Engineer: The target is a thioredoxin disulfide isomerase from Flavobacteriaceae: MCMKPKFLMLLFFLPLGLMAQDWEQDYQKVVQRASQENKLILLVFSGSDWCAPCIKLERTIWQSEEFQNHANANYVLYRADFPRKKANRLPNPILNQNKALAERFNTNGLFPLVILMRADETVLGQTGYKKLDPNAYIDHLNSFLIK

The starting design is a 94-residue minibinder: DDDDEDEEYDRLLDRWVEQIARFFIELDDDDDEFVDYLFRLKDYNDRRAARRLFRALARHRREPRARRYLRLLMRIFGENEDDARFFRRALRAQ

The predicted pose of the binder on its target:
């Protein structure tokens, strides 16, 4: 009797998926998530449709694989955006929240302003646009963790 | 109210137009970023920002890149005679 054992060994290689880092839509969730996940808050003040250095920072750093991997592990991300174009207008509750954040954390009206904070909103450091590659920009952010 | 929000945006831009000018001068890359920025201003019909940016760049006209950017601004926005007149006055004031 000739038996053909069919070993259907399904090796499920779950892809080690890099989740695209999502920018939180609501700052109240940012603080809650940062506390629950033991992560830092990266708060970015931006003018997504008018601020030239903000636009370059988005393209070259925030969209980079290096930054997305680092942020997924270490940050809860929030963009306090202030768009000008009517088609890009944020809902009033979000816009008012971004204005309140600017009154607290961006009193000089800097754009971009990048703030690294603990979950309790203690500011660890702040920076802006720098002509750096993604890994060098990450190193710059990490330098705020050293007292 | 949309008018209040436009006013706040305009005030923010007024405070930082010099920094935007310096950003482009110091970037020391090709002109594509500046050209893209100008077409964003034109698409939005933001003549006020274009005029302020021109005046800020005129203060830096010793920089070759700033002179090139002034010419680009004049080419892209200078078809409007009022804007062209503003640009010429801003150059003379320097």
């Amino acid at each position: 009797m000739c038996m053909k054992p069919k070993f259907l060994m399904l090796l499920f290689f779950l892809p080690l998926g890099l989740m695209a880092q999502d920018w939180e839509q609501d700052y109240q969730k940012v603080v809650q998530r940062a506390s629950q996940e033991n992560k830092l808050i990266l708060l970015v003040f931006s003018g997504s449709d008018w601020c030239a250095p903000c636009i370059k920072l988005e393209r070259t750093i925030w969209q980079s694989e290096e930054f997305q991997n680092h942020a997924n592990a270490n940050y809860v991300l929030y963009r306090a955006d202030f768009p000008r174009k009517k088609a890009n207008r944020l809902p009033n509750p979000i816009l008012n929240q971004n204005k309140a954040l600017a009154e607290r954390f961006n009193t000089n009206g800097l754009f971009p302003l990048v703030i690294l904070m603990r979950a309790d909103e203690t500011v660890l450091g702040q920076t802006g646009y720098k002509k750096l590659d993604p890994n060098a920009y990450i190193d710059h952010l990490n330098s705020f963790l050293i007292k | 109210d949309d008018d209040d929000e436009d006013e706040e945006y305009d005030r923010l831009l007024d405070r930082w137009v010099e920094q935007i000018a310096r950003f482009f001068i110091e970037l020391d890359d090709d002109d594509d970023e500046f050209v893209d920025y100008l077409f964003r201003l034109k698409d939005y019909n933001d003549r006020r920002a274009a005029r302020r940016l021109f005046r800020a760049l005129a203060r830096h006209r010793r920089e070759p890149r700033a002179r090139r950017y002034l010419r680009l601004l004049m080419r892209i926005f200078g078809e409007n005679e009022d804007d062209a007149r503003f640009f010429r006055r801003a150059l003379r004031a320097q």

How does it sit?

Analyst: All structures and binding outcomes here are computed estimates, and none has been measured. The binder's first helix lays Y9 and L13 against target W50, W16 against target G109 to F111, and F23 and F24 around target A52. The following loop and second helix bring acidic side chains to target K56, R59 and K131.

Engineer: How is binding affected by F23I?

Analyst: Very negatively, the predictions say. In the first helix, F23 nestles among target A52, P53, K56 and Y129. Isoleucine probably cannot span that patch as a flat ring does, and the variant has no reliable placement.

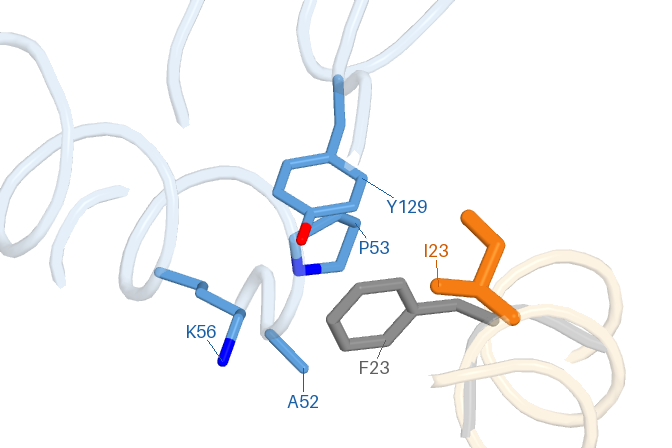
F23I is overlaid on the earlier pose, with the old side chain gray, the new one orange and target A52, P53, K56 and Y129 blue. These views use one predicted model apiece and draw its polar contacts as dashes; only those that persist from model to model count as bonds in the text.

Engineer: Suppose Y9F and D46N are introduced together. What happens?

Analyst: Binding is expected to weaken. First-helix Y9 rests against target W50 and R84, and loop residue D46 forms a salt bridge with that arginine. Losing the hydroxyl or the charge could loosen this region, but the mutations are not separated and the new pose is uncertain.

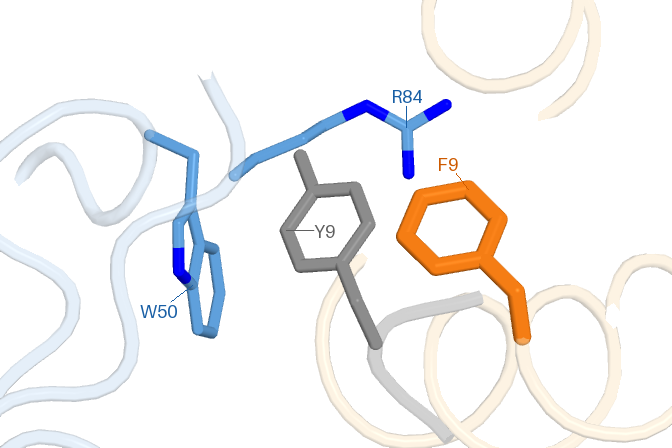
Y9F is overlaid on the earlier pose beside target W50 and R84.

Engineer: What is the net effect of F24L?

Analyst: A predicted loss in binding. F24, in the first helix, covers target A52. Leucine is also hydrophobic but may cover so small a residue less fully, though there is no dependable pose to confirm that.

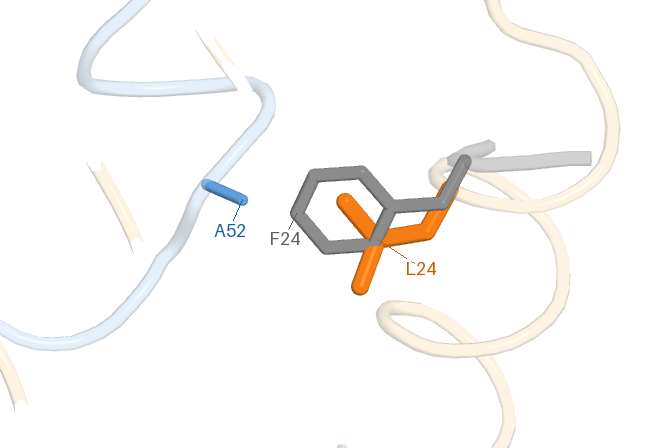
F24L is shown with target A52.

Engineer: Characterise the effect of R40E.

Analyst: Unfavourable: modelled binding suffers. R40 in the second helix leans on target I55. The variant's placement is unresolved, but glutamate is shorter and may also bring a negative charge near target D49.

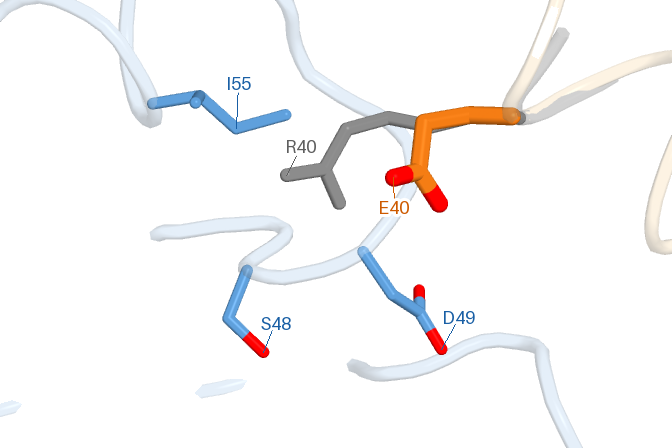
R40E is overlaid on the earlier pose near target S48, D49 and I55.

Engineer: How do D29K and E33R together affect binding?

Analyst: Very negatively in the predictions, with no settled pose. Binder D29, in the loop, pairs with target K56 and K131, while second-helix E33 pairs with target K56 and R59. Reversing both charges probably turns attraction into repulsion, though each mutation's share is unknown.

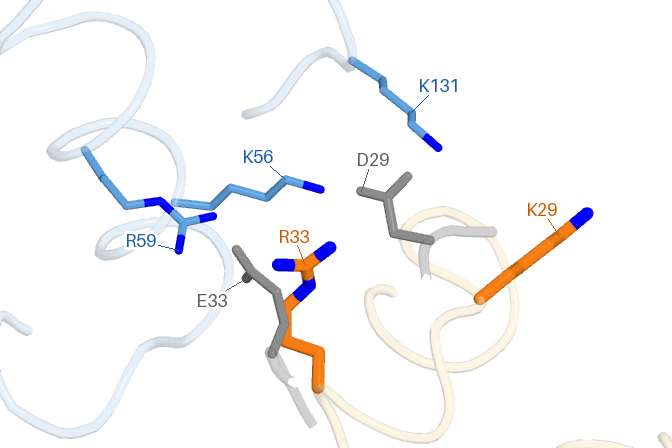
D29K and E33R are shown with target K56, R59 and K131.

Engineer: Suppose the binder takes D28V. What happens?

Analyst: Predicted binding improves greatly, and this becomes the template, the design that later mutations build on. The loop aspartate only grazes target K131, and valine only grazes K56. Elsewhere, binder L27 gains contact with target Y129, while W16 loses its hydrogen bond to target G109. Valine may reseat the loop, but its own contacts do not explain so large a gain.

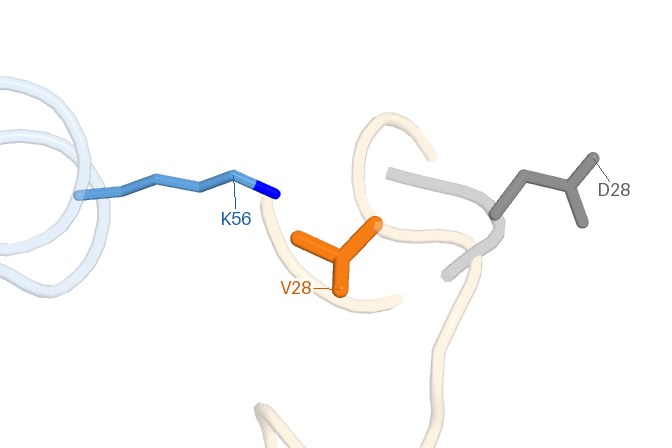
D28V is shown with target K56.

Engineer: What is the net effect of Y44R on this template?

Analyst: A computed loss in binding. Second-helix Y44 lies against target D49 and K85. Arginine keeps both contacts and adds hydrogen bonds involving backbone atoms, but its positive charge sits close to K85, which may outweigh them.

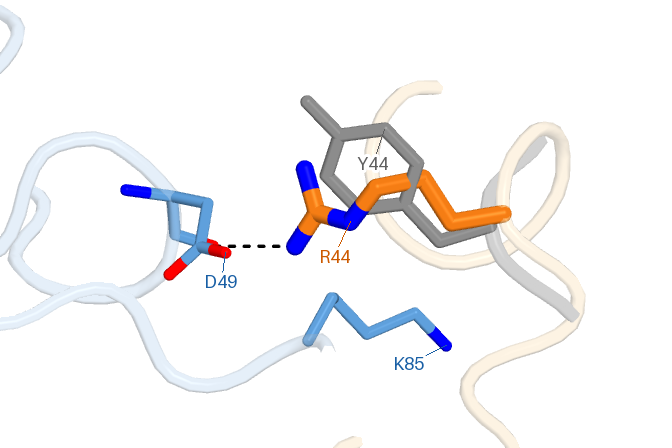
Y44R is shown with target D49 and K85.

Engineer: Characterise E33W combined with R40F.

Analyst: Strongly unfavourable for predicted binding, and no clear pose emerges. These second-helix mutations remove the acid that pairs with target K56 and R59 and replace the arginine lying on target I55. Lost charge pairing, added bulk or both could be responsible.

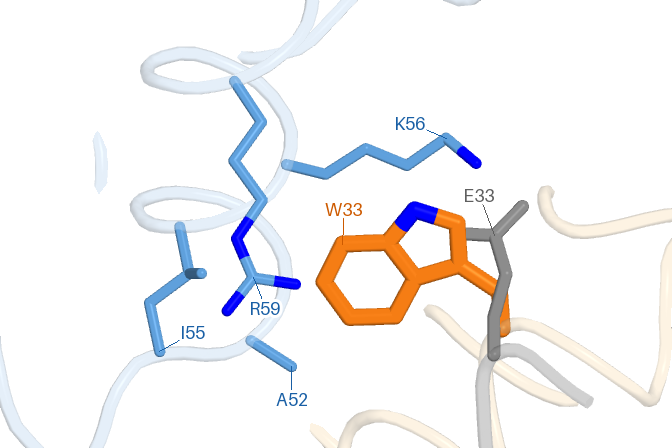
E33W is shown with target A52, I55, K56 and R59.

Engineer: How is binding affected by I20M?

Analyst: Negatively, as modelled. First-helix I20 touches target A52, whereas methionine finds no lasting partner. Binder Y9, L12 and W16 gain contacts with target W50, F111 and C51 respectively, but these apparently do not make up for the branched side chain's fit.

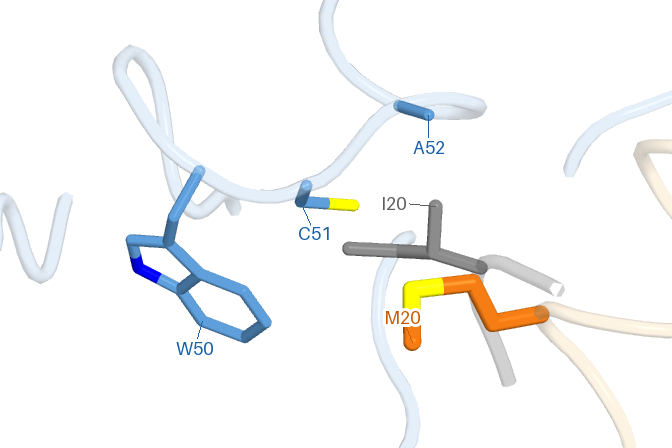
I20M is shown with target W50, C51 and A52.

Engineer: Suppose Y9F comes with F24V. What happens?

Analyst: Binding is expected to weaken sharply, with no trustworthy pose. In this template Y9 hydrogen-bonds to target R84, which a phenylalanine side chain cannot do, and valine has less reach toward target A52 than F24. Both mutations may contribute.

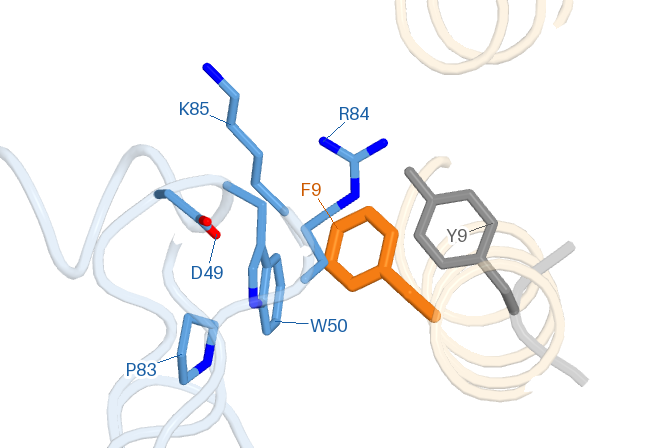
Y9F is overlaid on the earlier pose near target W50, P83 and R84.

Engineer: What is the net effect of W16V with F23Q?

Analyst: A large predicted loss, and the placement is uncertain. The first helix gives up one ring against target W50 and F111 and another against target A52, P53, K56 and Y129. The F23I trial suggests that losing F23 could suffice, so this says little about position 16.

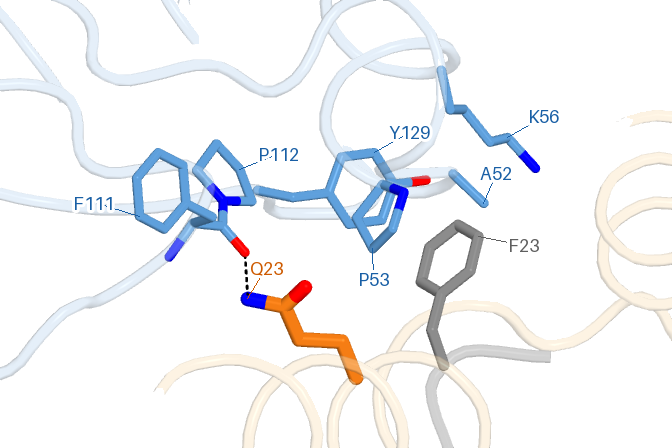
F23Q is shown with target A52, P53, K56 and Y129.

Engineer: Characterise E5D together with L13F.

Analyst: Favourable: computed binding improves, and both first-helix mutations enter the template. E5 has no stable partner in the preceding template, whereas D5 forms a salt bridge with target R89. L13 only brushes target R84, whereas F13 sits against W50. Binder D10 also pairs with target R84, L12 meets target F111, and W16 regains its bond to target G109. This trial cannot divide the credit.

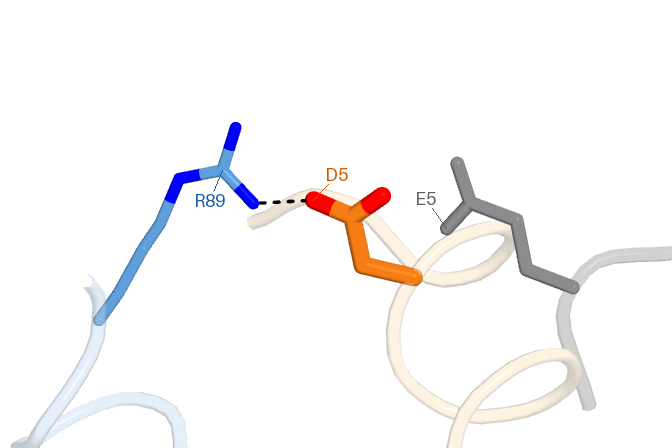
E5D is shown with target R89, the old binder overlaid on the new pose.

Engineer: How is binding affected by L27D?

Analyst: It isn't, really, in the predictions, so L27 stays. At the end of the first helix, either residue contacts target Y129. Aspartate adds hydrogen bonds from its backbone to target K56 and K131, and binder D2 and D29 gain salt bridges to target K86 and K56. The cost of partly burying a charge may cancel those gains.

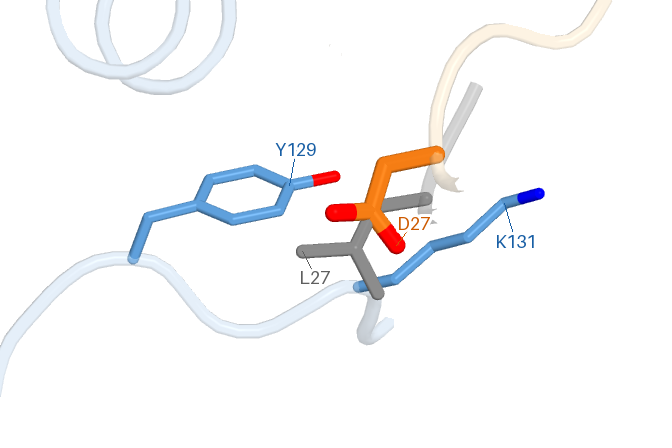
L27D is shown with target Y129 and K131.

Engineer: Suppose W16N is introduced. What happens?

Analyst: Binding is predicted to improve, and N16 joins the template. Like tryptophan, asparagine touches target W50 and L110 and hydrogen-bonds to the G109 backbone, but it also bonds to the F111 backbone. Binder Q19 now bonds there too, R15 meets target G109 and E8 pairs with target K99, although Y37 leaves target I55. The small amide seems to let the first helix fit this loop's exposed backbone better.

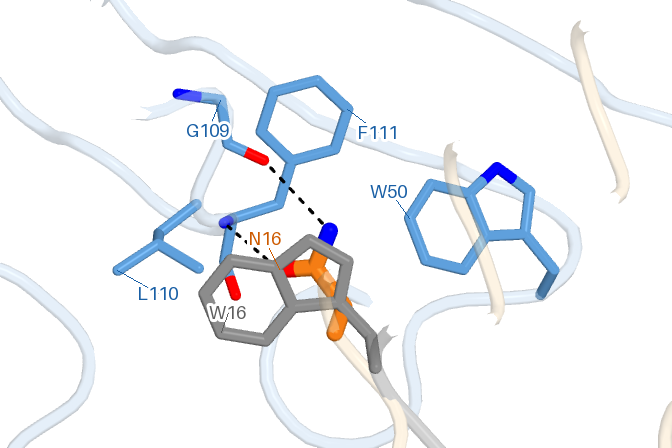
W16N is shown with target W50, G109, L110 and F111.

Engineer: What is the net effect of F13L?

Analyst: Essentially none is predicted, and F13 stays. Leucine makes only slight contact with target W50, where the ring rests, and binder E8 loses its bridge to target K99. That tolerance hints that E5D matters more in the earlier pair, although the template now differs at position 16.

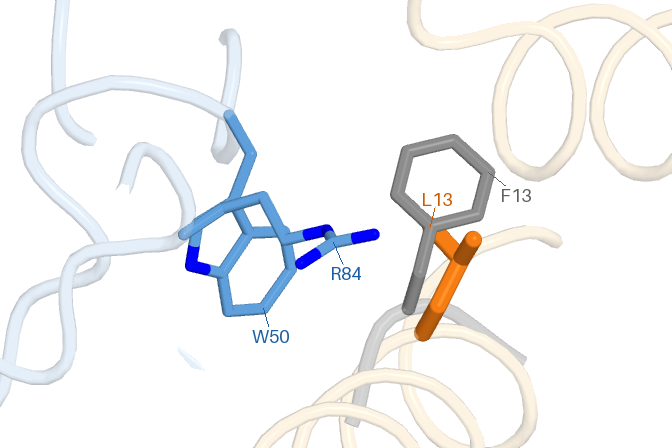
F13L is shown with target W50 and R84.

Engineer: Characterise Y44R on the present template.

Analyst: Neutral: modelled binding is about the same, and Y44 stays. Arginine trades tyrosine's contacts with target K85 for contact with R84 and a bond to the D49 backbone, while binder D46 loses its bridge to target R84. Its charge no longer crowds K85, which may explain why the mutation is tolerated here.

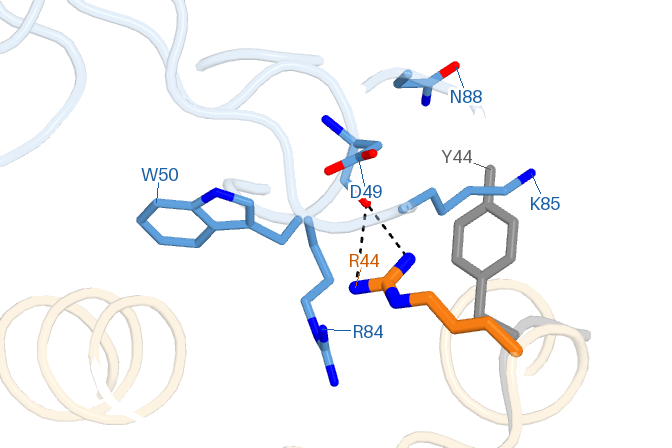
Y44R is shown with target D49, W50, R84, K85 and N88.

Engineer: How is binding affected by N16D with R40K?

Analyst: Very negatively, by prediction. D16 still touches target W50 but loses L110 and the backbone bonds to G109 and F111. K40 keeps target I55 and adds D49, and new contacts from binder D6, R15 and Y37 do not compensate. Aspartate lacks the amide's hydrogen-bond donor, making it the likelier cause, but neither mutation is isolated.

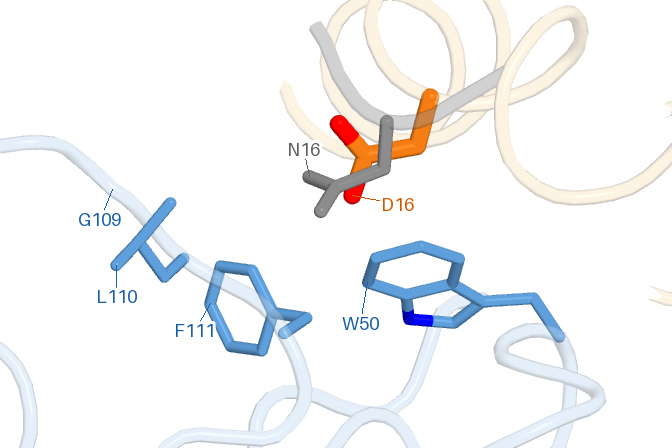
N16D is shown with target W50, G109, L110 and F111.

Engineer: Which design ranks highest overall?

Analyst: The one carrying E5D, L13F, W16N and D28V, predicted to bind far better than the start, with a confidently modelled interface: DDDDDDEEYDRLFDRNVEQIARFFIELVDDDDEFVDYLFRLKDYNDRRAARRLFRALARHRREPRARRYLRLLMRIFGENEDDARFFRRALRAQ

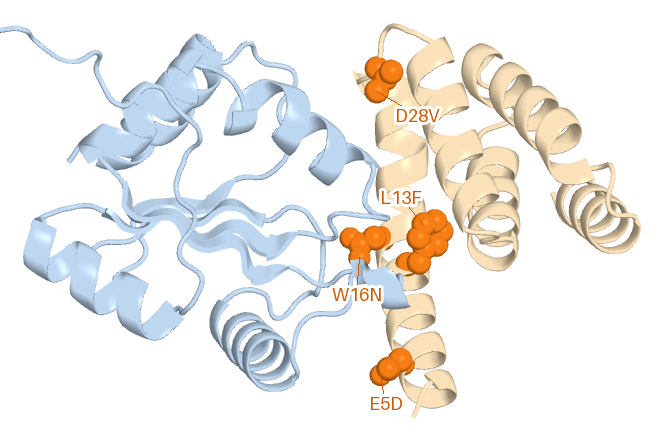
The final complex has the target in pale blue and the binder in pale orange, with side chains that differ from the start as orange spheres.

Engineer: What does this target want from a binder?

Analyst: The predictions favor hydrophobic cover over target W50, A52 and P53, with aromatic rings at binder positions 23 and 24 and isoleucine at 20. They favor a small neutral amide at 16, facing the backbone of target G109 and F111, and valine over aspartate at loop position 28.

Around that core, they favor acids facing the target's lysines and arginines at binder positions 5, 29, 33 and 46, along with tyrosine at 9, though that evidence comes from paired mutations. Positions 13 and 27 allow some variation, while arginine at 44 is neutral at best. They argue against shrinking the rings at 23 and 24, placing positive charges opposite target K56, R59 and K131, or putting an acid at binder position 40 or, probably, 16.